# A nanobody against a Tremellomycetes stress-response A/B barrel protein

The starting design is a nanobody (VHH) that sits against a mostly helical patch of a stress-response A/B barrel domain-containing protein from Tremellomycetes. The target sequence may be just one domain of that protein. All structures and outcomes here are computed predictions, and none comes from an assay.

Target: MGKIIHIVLWKLKGNHEVAKEAISALYKVPGAESMKLGPPLIDARAKGFNWGLYSVFSSSEALQKYAVSEEHVKVVENNVKPNIEDILAYDFELDA

Starting binder: EVQLVESGGGLVQAGGSLRLSCVASGIDISSEWLAWYRQPPGNERDWVATIIGDRTLYADSVKGRFTVSRDNAKNTLYLQMNSLEPEDTATYYCWDPDRYIWGQGTLVTVSS

Predicted starting complex, target first:
């Protein structure tokens, strides 16, 4: 089973710098091999999404454990969800 | 609009079985990532099981007793609960981790 690339794009609401800081709490959630947050390079192509997550997991099982973990759910509910108006998630297997 | 609606809860005696349903609308669940949680009275929500593609994971407390499955034709996720114990009493929720969407929940009460 190959590694999983977990991509999440958000449309931020409210003060964007406050939102980005709040969402950065995701860096403290364990489970990913790597995790990076950043803006779109070209806004016009991003369809209104203005903040993104790129992360790598060793397996589908690792991604599932991360997503259902208490740490992740708390960060989602307290830090992410209040600061976004839309989300797009896109996962794929790296060596499939 | 994406919605998840749970059903199938009720009163059951210890040792019994119950099958919960989570009907999805607005998405095709055939390859989706979905999870079951439960919230015992007066407690926080606890993870029960998750499914993505053909892979499943279970909390230790339910392994061997609960089975998650899906019926793509009905766009429905199931939780088959066997050998129920009073400690399984809770409101059961399905959750979409990718869209941050919870269902409204269905109450399961296991009497001794």
């Amino acid at each position: 089973m190959g590694k999983i690339i977990h991509i999440v794009l958000w449309k931020l609401k409210g003060n964007h710098e406050v939102a980005k800081e709040a969402i950065s709490a995701l860096y403290k959630v364990p489970g990913a091999e790597s995790m990076k947050l950043g803006p779109p390079l070209i806004d016009a192509r991003a369809k209104g999404f203005n903040w993104g997550l790129y992360s790598v997991f060793s397996s589908s099982e690792a991604l599932q454990k991360y997503a259902v973990s208490e740490e992740h759910v708390k960060v989602v509910e307290n830090n992410v969800k209040p600061n976004i108006e839309d989300i797009l998630a896109y996962d794929f297997e790296l060596d499939a | 609009e994406v919605q998840l609606v749970e059903s199938g809860g009720g009163l059951v005696q210890a040792g019994g079985s119950l099958r919960l349903s989570c009907v999805a609308s607005g998405i095709d669940i055939s390859s989706e990532w979905l999870a079951w949680y439960r919230q015992p009275p007066g407690n926080e929500r606890d993870w029960v099981a998750t499914i993505i593609g053909d892979r499943t994971l279970y909390a230790d407390s339910v392994k061997g007793r609960f089975t998650v499955s899906r019926d793509n034709a009905k766009n429905t996720l199931y939780l088959q609960m066997n050998s129920l114990e009073p400690e399984d009493t809770a409101t059961y929720y399905c959750w979409d981790p990718d869209r941050y969407i919870w269902g409204q929940g269905t109450l399961v009460t296991v009497s001794s």

Numbering runs sequentially along each chain, without an antibody scheme. The binder's CDR1 and CDR2 lie along target residues Ser60 to Ala67, framework residues Tyr37 and Trp47 cover target Val68, and CDR3 reaches toward the next helical stretch and neighbouring strands. Each trial is compared with the parent sequence, the best design so far.

## 1. Tyr100 to Phe

In the binder's CDR3, Tyr100 hydrogen-bonds to target Trp10, rests among Val76, Val80, Lys81, Ile84 and Ile87, and bonds to Lys81 through its backbone. Swapping it for Phe brings a large predicted loss. The variant has no reliable pose. Phe lacks only the hydroxyl, which suggests that the bond to Trp10 matters.

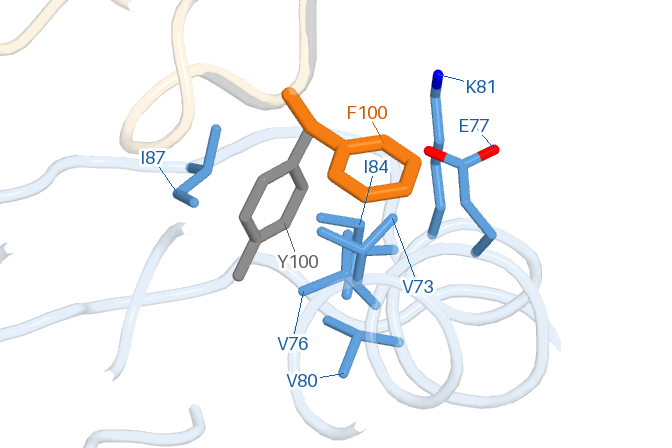
Tyr100 to Phe, laid onto the parent's pose near Val76, Val80, Lys81 and Ile87, with the old side chain gray, the new one orange and target residues blue. Each close-up shows one of several predicted models, with close polar atoms joined by dashes; only those that persist from model to model count as bonds in the text.

## 2. Leu57 to Gln

The binder's Leu57, in CDR2, leans on target Glu61 and Lys65. With Gln there, the design underperforms in silico. Its placement is uncertain, perhaps because a polar amide covers the carbon stems of those side chains less well.

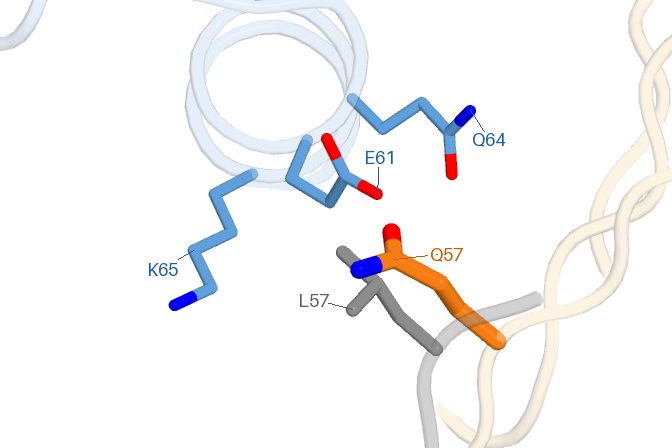
Leu57 to Gln beside target Glu61, Gln64 and Lys65.

## 3. Tyr100 to Trp

Trp replaces the binder tyrosine that bonds to target Trp10 and fills the pocket around Val80. The predicted effect is strongly negative. No dependable pose emerges, and the larger ring probably cannot reproduce tyrosine's fit or hydrogen bond.

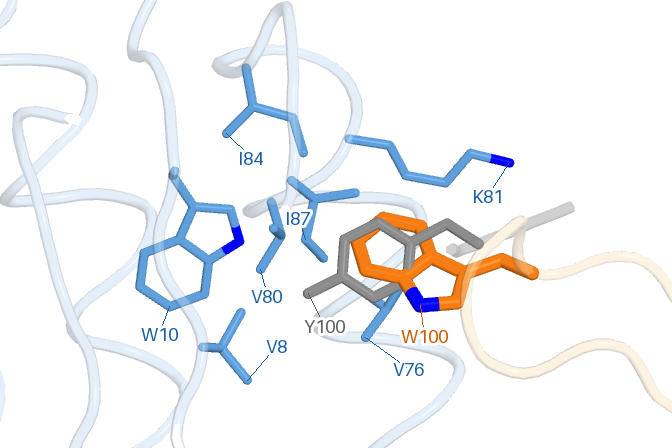
Tyr100 to Trp among target Trp10, Val76, Val80 and Ile87.

## 4. Ile52 to Leu and Tyr100 to His

The binder's Ile52, in CDR2, touches target Gln64, while Tyr100 occupies the pocket by Trp10. The double swap falls far short of the parent sequence in silico. The model cannot place it with confidence. His is shorter and more polar than Tyr and may suit the pocket poorly, but neither swap is isolated.

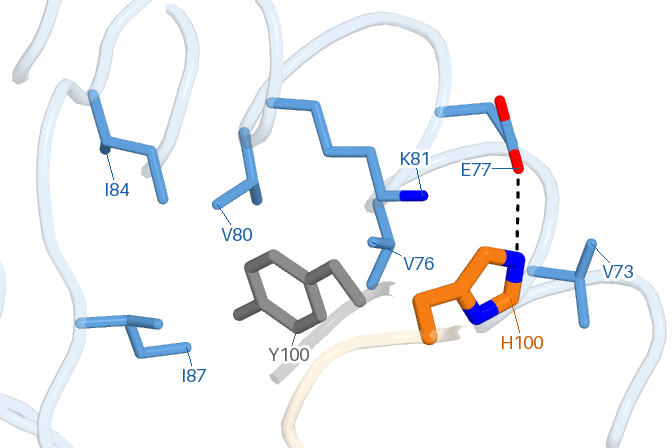
Tyr100 to His near target Val76, Val80, Lys81 and Ile84.

## 5. Leu57 to Lys and Tyr100 to Phe

This trial changes the binder's contact with target Glu61 and Lys65 along with its link to Trp10. A large predicted loss follows, with no settled pose. Phe100 alone does similar damage, so little can be inferred about Lys57.

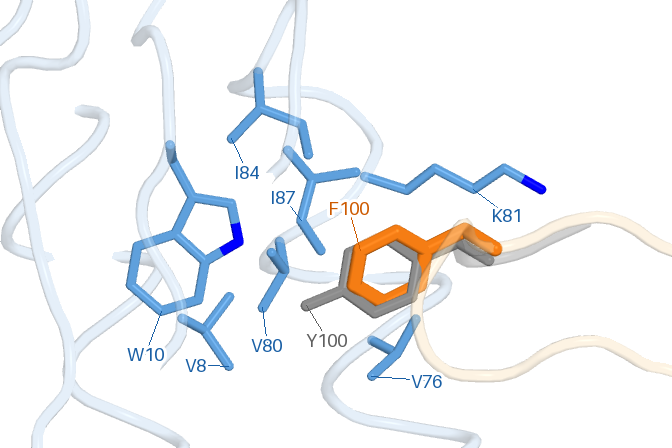
Tyr100 to Phe, laid onto the parent's pose beside target Trp10, Val80 and Ile87.

## 6. Trp95 to Val

At the base of the binder's CDR3, Trp95 lies against target Val73. The predicted effect of Val is negative. The binding position becomes uncertain, possibly because so small a side chain leaves a gap.

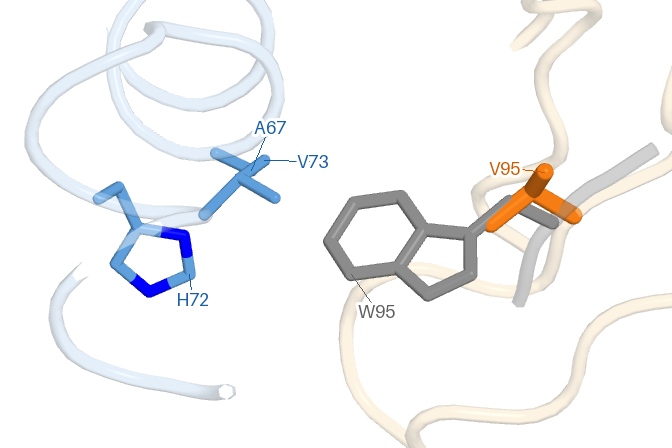
Trp95 to Val, laid onto the parent's pose near target Ala67, His72 and Val73.

## 7. Thr50 to Ile and Arg55 to Thr

In the binder's CDR2, Thr50 touches target Gln64, and Arg55 meets Met1 and Ser60. Swapping both leaves predicted binding about level. Ile50 keeps Gln64 and adds Val68, while Thr55 gives up the arginine's contacts and only grazes Gln64. The changes may offset each other, or both may matter little.

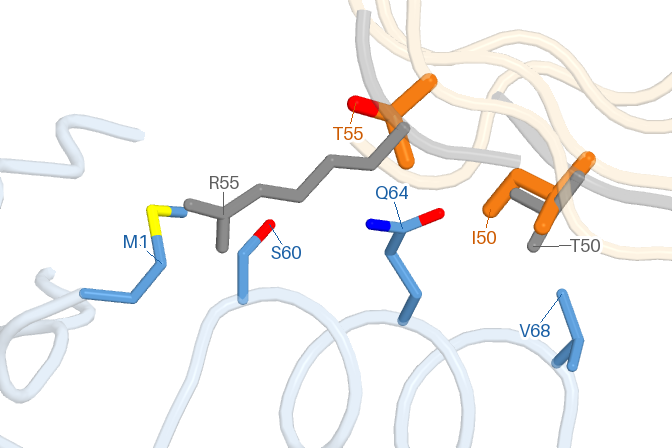
Thr50 to Ile and Arg55 to Thr with target Met1, Ser60, Gln64 and Val68.

## 8. Ile52 to Phe and Leu57 to Tyr

Aromatic rings replace the binder's Ile52, which touches target Gln64, and Leu57, which touches Glu61 and Lys65. The result is a large predicted gain, and this becomes the parent sequence.

Phe52 rests on Ser60. Tyr57 hydrogen-bonds to Ser60 and lies over Glu61 and Gln64, while the binder's Trp33 loses touch with Gln64. Broad rings and a new polar bond plausibly suit this helix face, though the credit cannot be divided between the swaps.

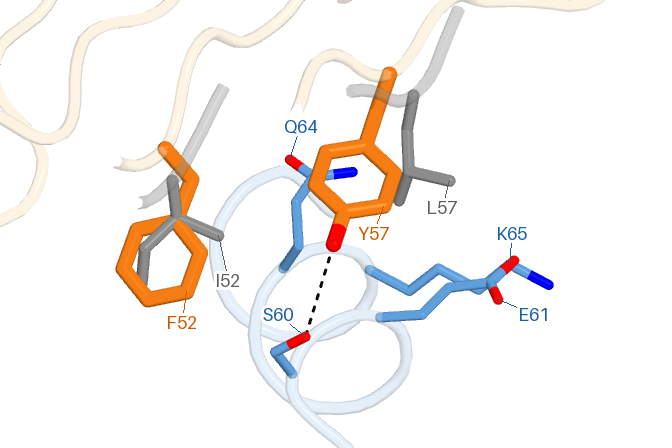
Ile52 to Phe and Leu57 to Tyr along target Ser60, Glu61, Gln64 and Lys65.

## 9. Tyr100 to Met

The binder's Tyr100 still joins target Trp10 to the surrounding hydrophobic pocket. Met underperforms in silico. It keeps most of the packing and the backbone bond to Lys81, but loses Trp10 and Val80. Hydrophobic bulk seems to do only part of tyrosine's job. The loss is milder than with Phe or Trp, although the parent sequence now differs.

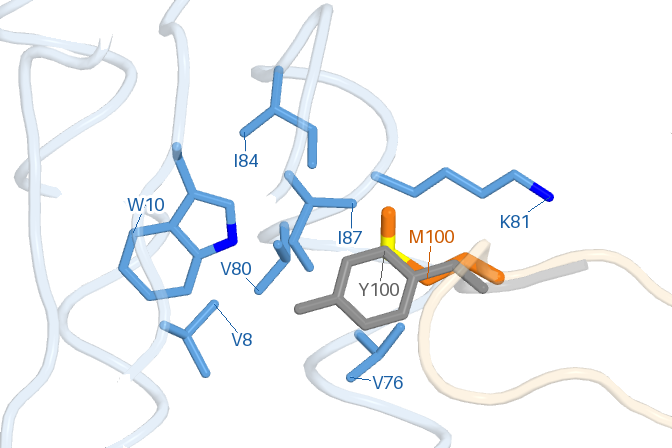
Tyr100 to Met among target Trp10, Val76, Val80 and Ile87.

## 10. Arg99 to Pro

The binder's Arg99, in CDR3, only brushes target Ile87. Pro produces a large predicted loss and no trustworthy pose. So faint a contact does not explain this. Proline restricts the backbone and may distort the loop that presents Tyr100.

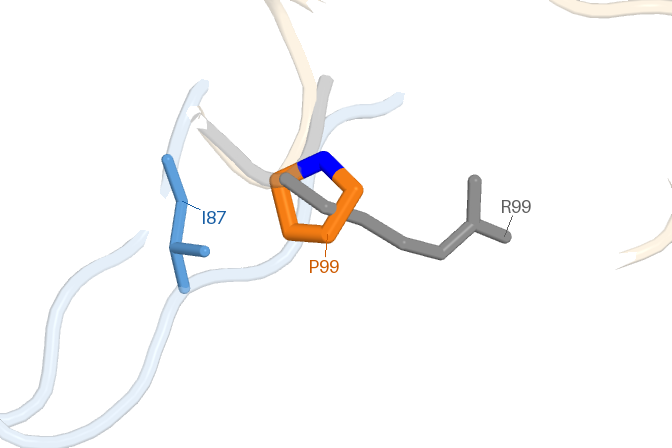
Arg99 to Pro next to target Ile87.

## 11. Thr50 to Tyr

In the current parent sequence, Thr50 both touches and hydrogen-bonds to target Gln64. The Tyr variant underperforms badly in silico. It finds no convincing pose, probably because the ring is too bulky for this spot.

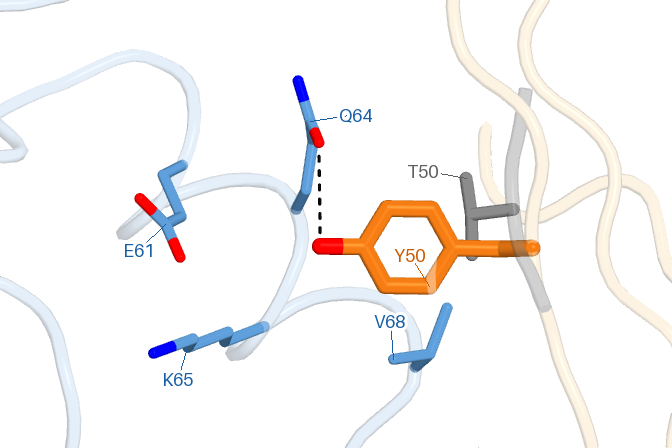
Thr50 to Tyr near target Glu61, Gln64, Lys65 and Val68.

## 12. Trp33 to Ala and Tyr57 to Asp

The binder's Trp33, in CDR1, covers target Leu63 and Ala67, while Tyr57 engages Ser60, Glu61 and Gln64. Together the swaps have a strongly negative predicted effect.

Neither new residue holds a steady contact, and Thr50 loses its bond to Gln64. The binder's Ala35 now meets target Val68, its Tyr37 bonds to the Ser69 backbone, and its Asp46 comes near the like-charged Glu70. Removing both rings probably lets the binder shift, but their separate effects are unknown.

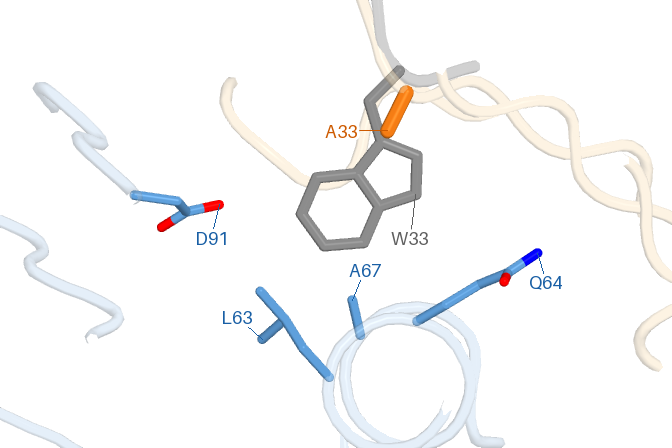
Trp33 to Ala beside target Leu63, Gln64 and Ala67.

## 13. Thr50 to Gln and Tyr57 to Lys

Both original binder residues touch target Gln64; Thr50 also bonds to it, and Tyr57 bonds to Ser60 and covers Glu61. The predicted loss is large.

Gln50 keeps the hydrogen bond without the packing, and Lys57 makes no lasting contact despite the nearby Glu61. The binder's Phe52 moves from Ser60 to Gln64, which Trp33 also touches. Flexible polar chains may fit this surface less closely, though either swap could be responsible.

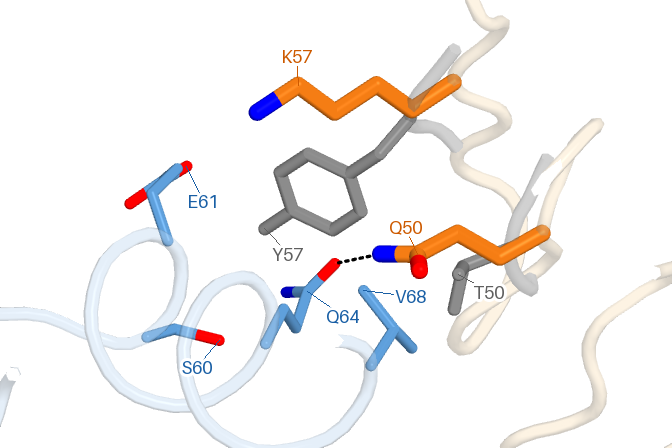
Thr50 to Gln and Tyr57 to Lys with target Ser60, Glu61, Gln64 and Val68.

## 14. Tyr100 to Leu

Leu replaces the binder tyrosine in the pocket beside target Trp10. This gives a predicted loss. Leu retains Val76, Lys81, Ile87 and the backbone bond, but misses Trp10, Val80 and Ile84. Elsewhere, the binder's Trp33 regains Gln64. Like every replacement tried here, Leu lacks the hydroxyl-bearing ring that the pocket appears to prefer.

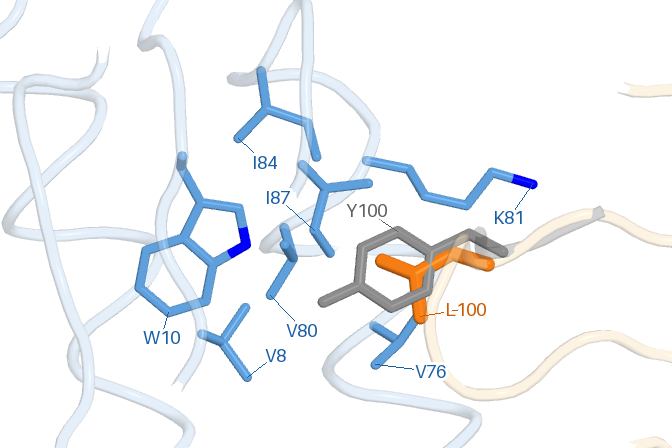
Tyr100 to Leu among target Trp10, Val80, Ile84 and Ile87.

## 15. Trp95 to Tyr

The binder's Trp95 rests on target Val73. With Tyr in its place, the design outperforms the parent sequence in silico and takes over that role.

Tyr95 only skims Val76, and the binder's Trp33 picks up Gln64. These contacts do not readily explain the gain. Given the loss with Val, a medium-sized ring may fill the space while letting the binder seat better.

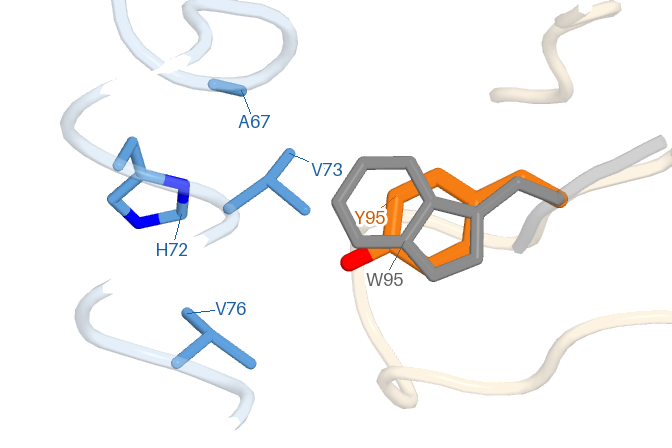
Trp95 to Tyr near target Ala67, His72, Val73 and Val76.

## 16. Pro97 to Val

In the binder's CDR3, Pro97 has only a faint contact with target Ala67. The predicted effect of Val is positive, and the swap is kept.

Val97 is just as loosely in touch with Ala67, so the benefit is probably indirect, perhaps from a freer backbone. The binder's Trp33 gains a hydrogen bond to Gln64, Arg55 rests on Ser60 as Phe52 leaves it, and Asp98 is no longer close to the like-charged target Asp91.

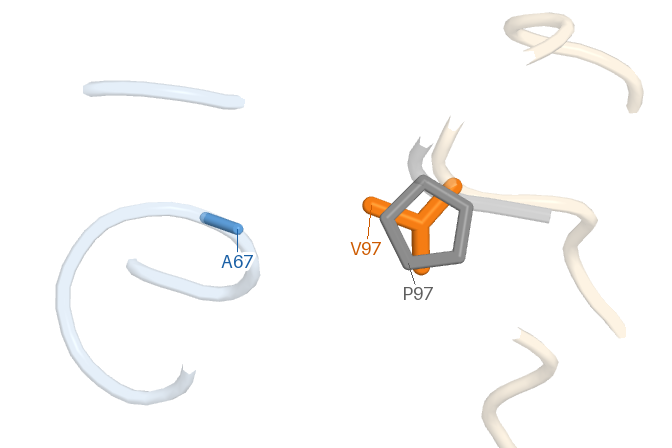
Pro97 to Val beside target Ala67.

## What this target wants from a binder

The best design carries Ile52 to Phe, Leu57 to Tyr, Trp95 to Tyr and Pro97 to Val. It far outperforms the start in silico, and its interface is modelled with confidence.

Final binder: EVQLVESGGGLVQAGGSLRLSCVASGIDISSEWLAWYRQPPGNERDWVATIFGDRTYYADSVKGRFTVSRDNAKNTLYLQMNSLEPEDTATYYCYDVDRYIWGQGTLVTVSS

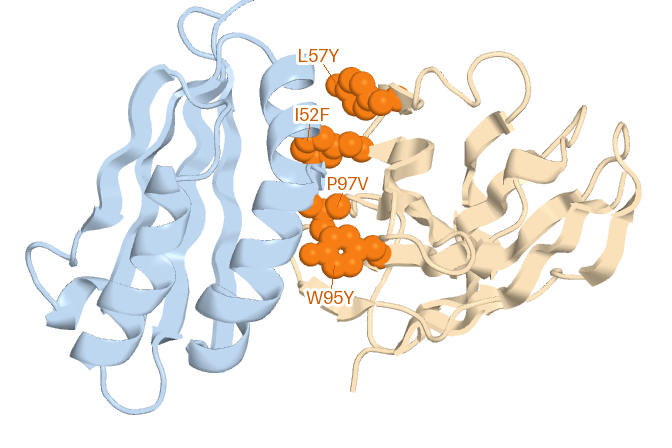
The final complex, with the target pale blue, the binder pale orange and side chains that differ from the start as orange spheres.

The predictions favor Tyr at binder position 100, bonded to target Trp10 and enclosed by Val76, Val80, Lys81, Ile84 and Ile87. Along the target's Ser60 to Ala67 stretch, they favor rings that also hydrogen-bond, Trp33 and Tyr57, with a compact residue at binder position 50. Phe52 arrives with Tyr57 but ends without a steady contact, so its value is unresolved. Tyr95 and Val97 seem to help indirectly.

The binder's framework also contributes, though no trial tests these positions. Tyr37 and Trp47 cover target Val68, Trp102 bonds to Glu77, and Glu44 forms a salt bridge with Lys74 while staying near the like-charged Glu70.

The predictions argue against replacing binder Tyr100, and against Pro at 99, a bulky ring at 50 or a side chain as small as Val at 95. They also disfavor Gln at 57 and, on evidence from paired swaps only, charged residues there.